Editing an antibody Fv against a YcfA family protein

The target is a YcfA family protein from the Microgenomates group, possibly a single domain of it: MGKLSNIRTANAVKAFEEAGFVKISQVGSHIKMRRTTQESKVQTIIIPNHKTLKEGTLRNGILRPIFMTTKEFIDLLER

The starting binder, with its heavy chain (HC) and light chain (LC) each numbered sequentially, is: VH: DVQLQESGPGLVKPSQSLSLTCSVTGYSVTSAGQWNWIRQFPGNKLEWMGYIIAIGWTVYNPSLKNRVSITRDTSKNQFFLKLNSVTAEDTARYYCTRRVSFTQYWGQGTLVTVSA VL: DIVMTQSQKFMSTSVGDRVSITCKASQNVDEFLAWYQQKPGQSPKLLIYSASSRQTGVPDRFTGSGSGTDFTLTINNMKSEDLADYFCQQKNGPPPTFGAGTKLELK

Computed backbone of the complex, before any changes:
Amino acid sequence: MGKLSNIRTANAVKAFEEAGFVKISQVGSHIKMRRTTQESKVQTIIIPNHKTLKEGTLRNGILRPIFMTTKEFIDLLER
Amino acid sequence: DVQLQESGPGLVKPSQSLSLTCSVTGYSVTSAGQWNWIRQFPGNKLEWMGYIIAIGWTVYNPSLKNRVSITRDTSKNQFFLKLNSVTAEDTARYYCTRRVSFTQYWGQGTLVTVSA
Amino acid sequence: DIVMTQSQKFMSTSVGDRVSITCKASQNVDEFLAWYQQKPGQSPKLLIYSASSRQTGVPDRFTGSGSGTDFTLTINNMKSEDLADYFCQQKNGPPPTFGAGTKLELK
């Protein structure tokens, strides 16, 4: 499918902000974002600060740990 | 420029519900960020009450124990606070705020007095 | 809830002084600590996020330091426009909670 290929980092950050994430630091090569879920759980994601995100990093390093599906993420991108 | 403005009754009787409106200009209330209610008591203590986010999810301060609800009306570009069963201890200045990225936007706040 | 303690409710100071305002958390909050300034009749304004990062437009005479449980906001070369209430806030654990504030006054 490749739906997660060529995702610009700025667009991914915007999508995560729509899902309630807020930047808590931006130091060097990484952007750290955090939200509290409706179940009162804290989720933290770390996003490499490159122009584009590698699909594996996005899928396995970010989406999977916060239990966000590819469809949910794409829906946020297209908002 | 983004503006947030609180409105609602300045006086509420004990045991009733407090209802406030935040009117938003410059951005859609469905835009990214956390759309919060924060109150400031006499004596300056601040308390975060909860927020609503772009996809409609809400997160509340557990200390308010289901007394609080936050909703929105996207057609009017507004979001709302409802606080049930108020007492004099709920007398405070109520602010609506938006937090996105490292930026925060605050309304000017509206005073609500709970008195018989 | 994580309790944030600002042990000094009032601080007397003079223009030109170096002023340090402290904030202690009841448990570790890492660097997830913010400082706010509130002038009379105004809403709070974010000064410092992540313990030491200045918000856009904040003069460099404001510095934040600390991590874990002990945090300090320092104002070098205090100016009359810096007379305000100052609040810390932790954002490490829900709910985010504030200190009770420190009021800066002229001697």

Every structure and every effect on binding described here is computed, not measured.

HC Y51R/I53L/V100P is predicted to make the Fv a much poorer binder than the starting design, our first baseline. In that design, HC Y51 hydrogen bonds to the backbone of target T36, HC I53 rests against target A19 and G20, and HC V100 only grazes target E17. The variant has no reliable pose, so its contacts cannot be read, and any of the three edits could be responsible.

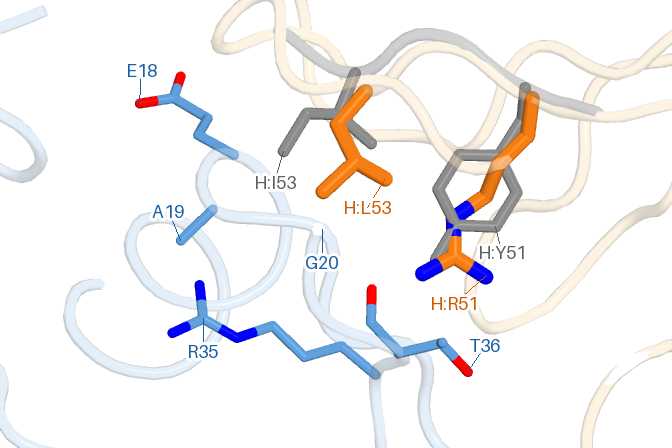
HC Y51R/I53L, laid onto the earlier design's pose, is shown near target A19, G20 and T36, with old side chains gray, new ones orange and target residues blue. The close-ups each come from a single predicted structure, whose polar contacts are dashed; only those that persist from model to model count as bonds in the text.

HC S101G with LC F32Y/N92G strengthens the predicted association, and this variant becomes the baseline. In CDR-L1, tyrosine keeps the phenylalanine's packing on target I24 and R34 while adding a hydroxyl. LC G92 still hydrogen bonds to target R34, using its backbone, whereas HC G101 gives up the serine's backbone bond to target E17. Elsewhere, HC I55 gains contact with target R79, and HC V59 with target T37 and Q38. The glycines may let the loops settle more closely, but no single edit can take the credit.

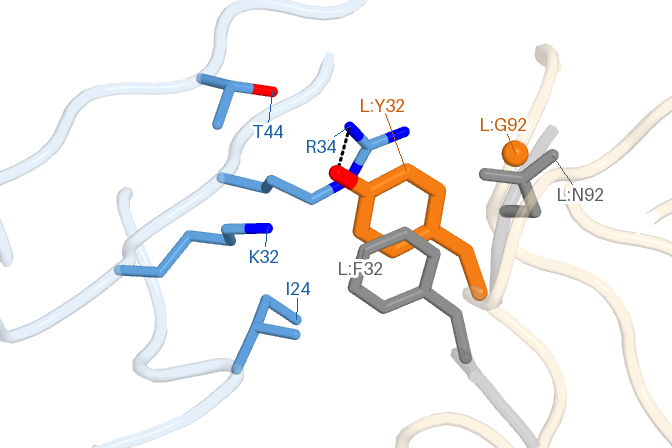
LC F32Y/N92G is shown with target I24, K32 and R34.

With LC S50D, engagement with the target likely fades. The serine in CDR-L2 hydrogen bonds to the backbone of target I24, while the aspartate bonds to target S25 instead. The salt bridge from LC E31 to target K32 disappears, as do the bond from LC G92 to target R34 and the contact of HC V59 with target T37. A small, neutral hydroxyl seems to suit this strand better than a carboxylate.

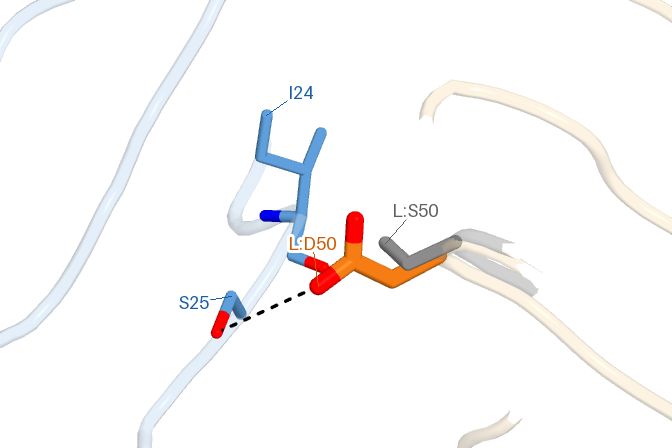
LC S50D is shown with target I24 and S25.

For HC Q34D, binding is expected to fall sharply. The glutamine in CDR-H1 hydrogen bonds to the backbone of target G20 and packs against target V22, and the variant cannot be placed with confidence. Aspartate is shorter, charged and normally unable to donate a hydrogen bond, so it probably serves neither role.

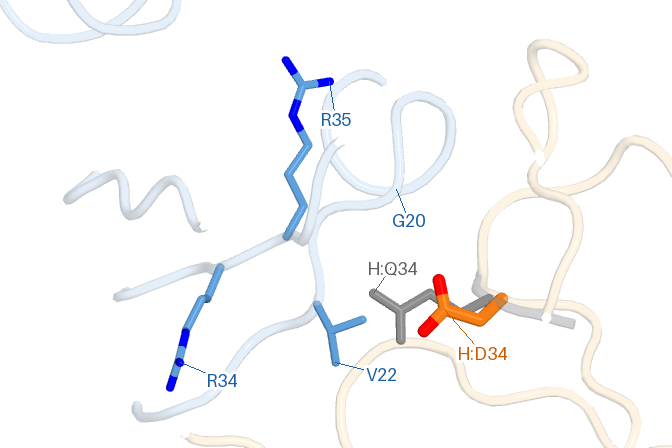
HC Q34D is shown with target G20, V22, R34 and R35.

Edited by HC R99D, the Fv is predicted to bind about as strongly as the baseline, which stays in place. The arginine in CDR-H3 lies against target V22, and the aspartate hardly reaches it. Since reversing the charge changes so little, the positive charge here is probably not doing essential work.

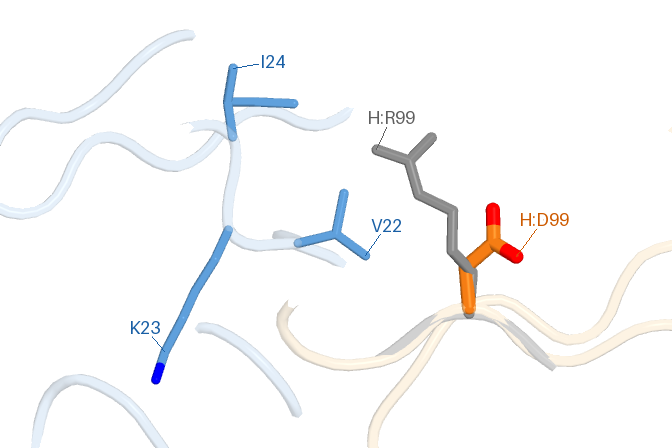
HC R99D is shown with target V22, K23 and I24.

HC I53T/W57I/V100I gives a far poorer binder in the prediction. In the baseline, HC I53 covers target A19 and G20, HC W57 leans on target Q38, and HC V100 brushes target E17 and V22. No dependable pose emerges for the variant. A smaller, more polar threonine may cover that small nonpolar patch poorly, though its effect is not isolated.

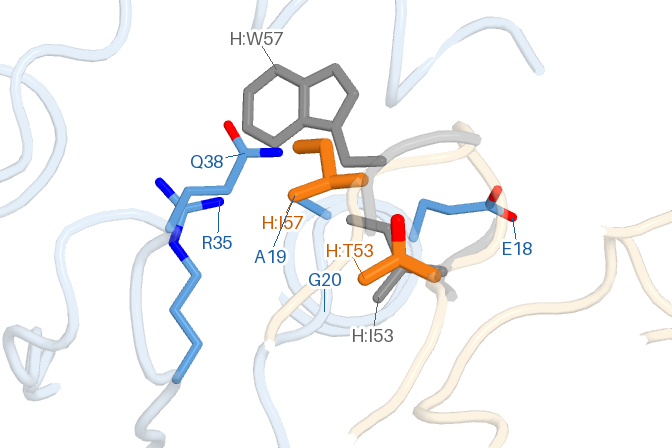
HC I53T/W57I is shown with target A19, G20, R35 and Q38.

HC W57L/V59M with LC Y32M weakens the modelled association. The methionines keep their predecessors' partners, target T36, T37 and Q38 for HC 59 and target I24 and R34 for LC 32, but HC L57 scarcely meets target Q38. Three hydrogen bonds vanish at unedited positions: HC Q34 to target G20, HC Y51 to target T36, and LC K91 to target R34. Keeping the local packing does not guarantee that the surrounding bonds survive.

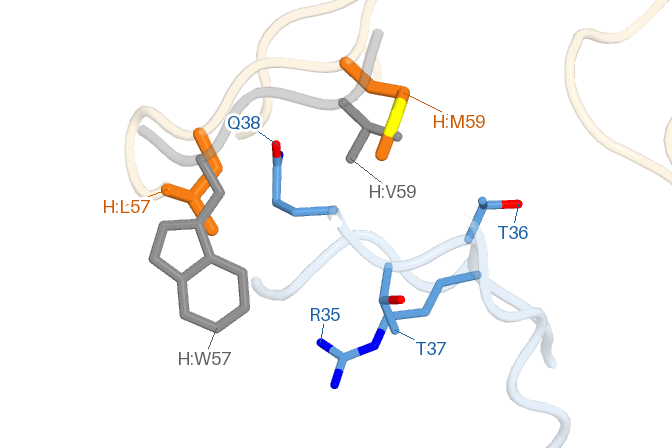
HC V59M/W57L is shown with target T36, T37 and Q38.

With HC G33K/Y51K and LC Y32P, predicted engagement fades badly. HC K33 loses the glycine's backbone-to-backbone bond with target E17, HC K51 loses the tyrosine's bond to target T36, and LC P32 holds target I24 but not R34. The pose shifts, and new contacts, including a salt bridge from LC D30 to target K32, apparently cannot compensate for three disturbed anchors.

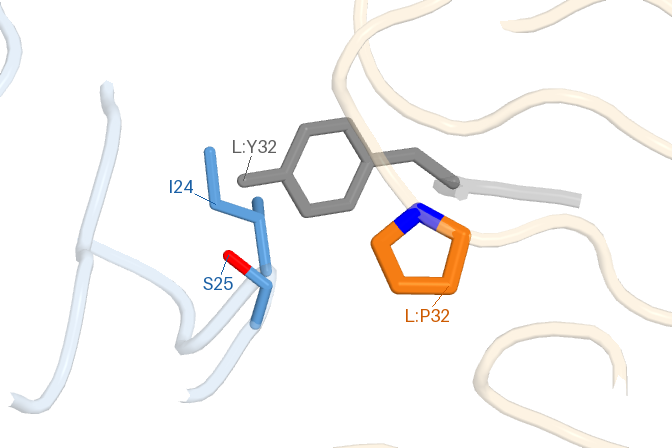
LC Y32P is shown with target I24 and S25, with the old binder laid onto the new pose.

For HC A32G, binding is expected to rise, and the edit joins the baseline. The alanine in CDR-H1 packs against the helical target residues E17 and E18, which the glycine only skims. The contacts do not explain the gain. Removing the methyl group might relieve crowding or free the loop's backbone.

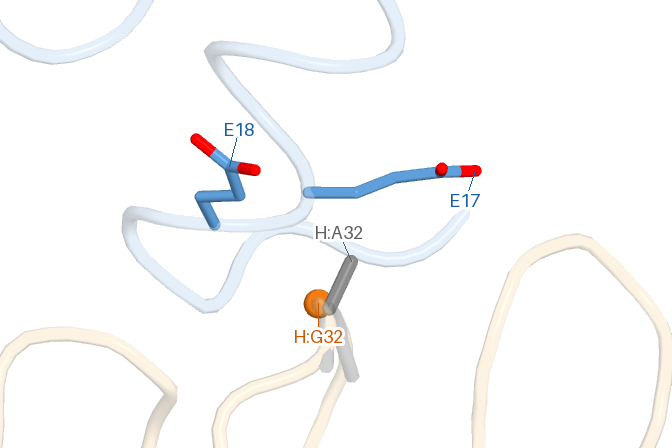
HC A32G is shown with target E17 and E18.

Given HC I53S and LC E31F/Y32Q, the Fv is predicted to bind much less strongly. The edits replace the isoleucine over target A19 and G20, the glutamate paired with target K32, and the ring on target I24 and R34. The variant finds no trustworthy pose. Every variant that changes HC I53 ends this way, although it is never changed alone.

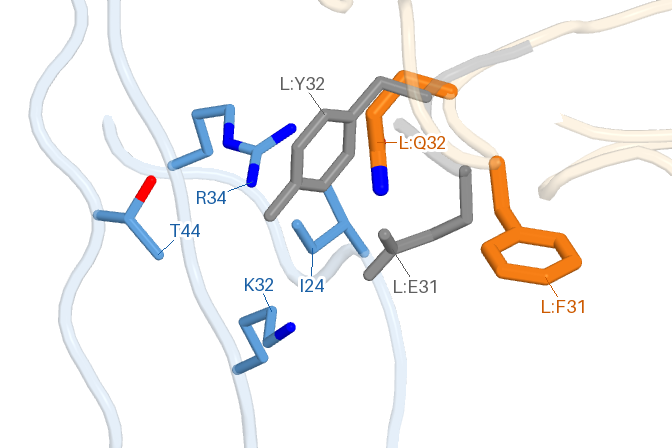
LC Y32Q/E31F is shown with target I24, K32 and R34.

HC Q34M/Y60T with LC Y32E makes a much poorer predicted binder. HC M34 still packs on target V22 but loses the bond to target G20, and HC T60 drops a marginal contact with target S40. LC E32 keeps target I24 and forms salt bridges with target K32 and R34, while HC V59 leaves target T37 and Q38. New charge pairs are not enough here. Together with HC Q34D, the result suggests that the glutamine's amide matters.

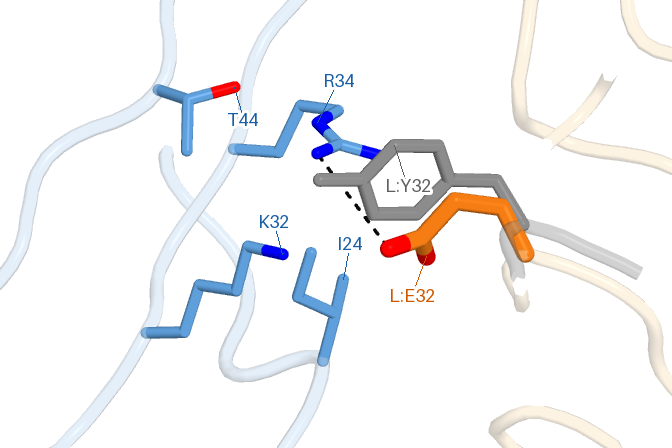
LC Y32E is shown with target I24, K32 and R34.

LC Y32S weakens the computed association. The serine hydrogen bonds to target R34 but gives up the ring's packing on it and on target I24. HC V100 gains contact with target E17, but the LC E31 salt bridge to target K32 and the HC V59 contacts with target T37 and Q38 are lost. This lone edit suggests that a hydroxyl cannot replace a broad ring lying across isoleucine and arginine.

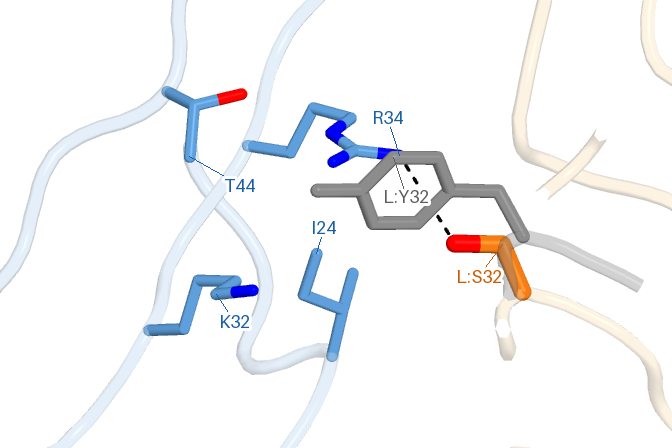
LC Y32S is shown with target I24, K32 and R34.

With HC W57L and LC Y32F/G92Q, engagement likely declines. HC L57 keeps target Q38 but loses the tryptophan's contact with target R35, and LC F32 packs as the tyrosine does. LC Q92 adds a second hydrogen bond to target R34, yet neighbouring LC K91 loses its own, so the gain may be only an exchange. The contacts single out no culprit.

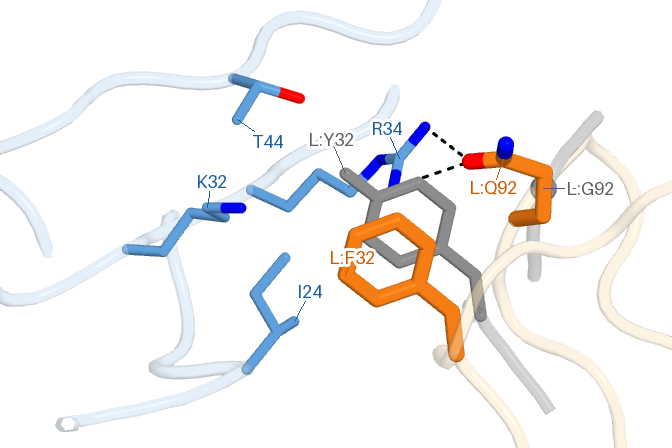
LC Y32F/G92Q is shown with target I24, K32 and R34.

For HC W57I/R99I/T103G, the prediction is that binding rises, and all three edits enter the baseline. HC I57 keeps target Q38 and lets go of R35, HC I99 takes over the packing on target V22, and HC 103 has no lasting target contact before or after. LC P94 gains contact with target T36. Isoleucine is a plausible partner for valine, but the credit cannot be divided. HC W57I also appeared in a much weaker variant, so an edit's company matters.

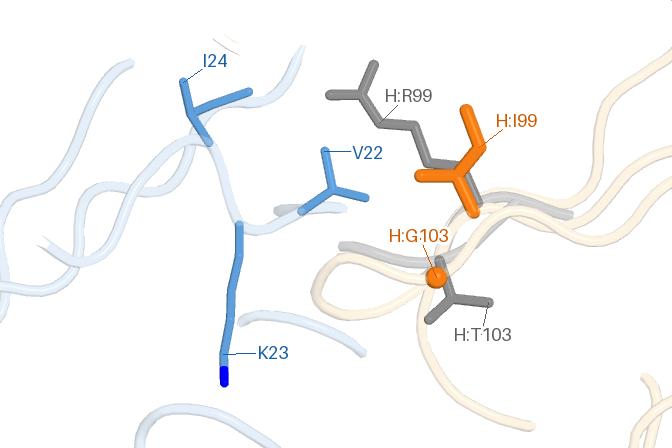
HC R99I/T103G is shown with target V22, K23 and I24.

Edited by HC A54S/F102L and LC P94M, the Fv is expected to bind far less strongly, so the baseline stands. HC S54 adds hydrogen bonds to target E18. However, HC F102 spans target K23, I24, S25 and Q26, while leucine reaches only K23, and LC M94 loses the proline's contact with target V42. The bond from LC Y32 to target K32 and the contact of HC V59 with target T37 also go. The lost packing probably outweighs the new bonds.

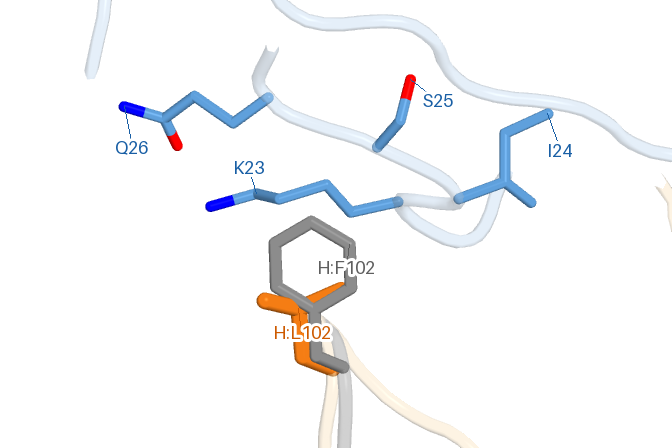
HC F102L is shown with target K23, I24, S25 and Q26.

The best design overall carries HC A32G/W57I/R99I/S101G/T103G and LC F32Y/N92G. It has a confidently modelled interface and is predicted to bind far better than the start: VH: DVQLQESGPGLVKPSQSLSLTCSVTGYSVTSGGQWNWIRQFPGNKLEWMGYIIAIGITVYNPSLKNRVSITRDTSKNQFFLKLNSVTAEDTARYYCTRIVGFGQYWGQGTLVTVSA VL: DIVMTQSQKFMSTSVGDRVSITCKASQNVDEYLAWYQQKPGQSPKLLIYSASSRQTGVPDRFTGSGSGTDFTLTINNMKSEDLADYFCQQKGGPPPTFGAGTKLELK

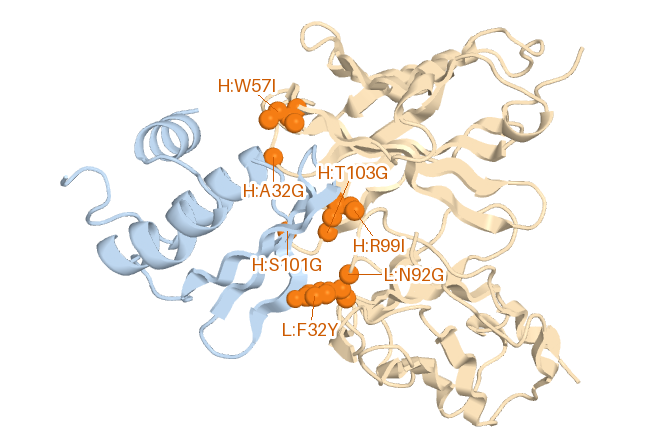
The whole final complex is shown with the target pale blue, the binder pale orange and the side chains that differ from the start as orange spheres.

The predictions favor a binder that pairs hydrogen bonds to the target's backbone with well-fitted packing. The clearest cases, each tested alone, are glutamine at HC 34 for target G20 and V22, serine at LC 50 for target I24, tyrosine at LC 32 for target I24, K32 and R34, and glycine at HC 32 beside target E17 and E18.

With less certainty, because they changed only in groups, the predictions favor keeping HC G33 at target E17, HC Y51 at target T36, nonpolar HC I53 over target A19 and G20, and aromatic HC F102 along target K23 to Q26. The same goes for LC E31 at target K32, and for compact HC V59 and LC P94 along target T36 to V42. Isoleucine at HC 57 and 99 and glycine at HC 101, HC 103 and LC 92 belong to favored combinations. The predictions argue against aspartate at HC 34 or LC 50, against losing the rings at LC 32 or HC 102, and against trading established packing for an extra hydrogen bond or salt bridge.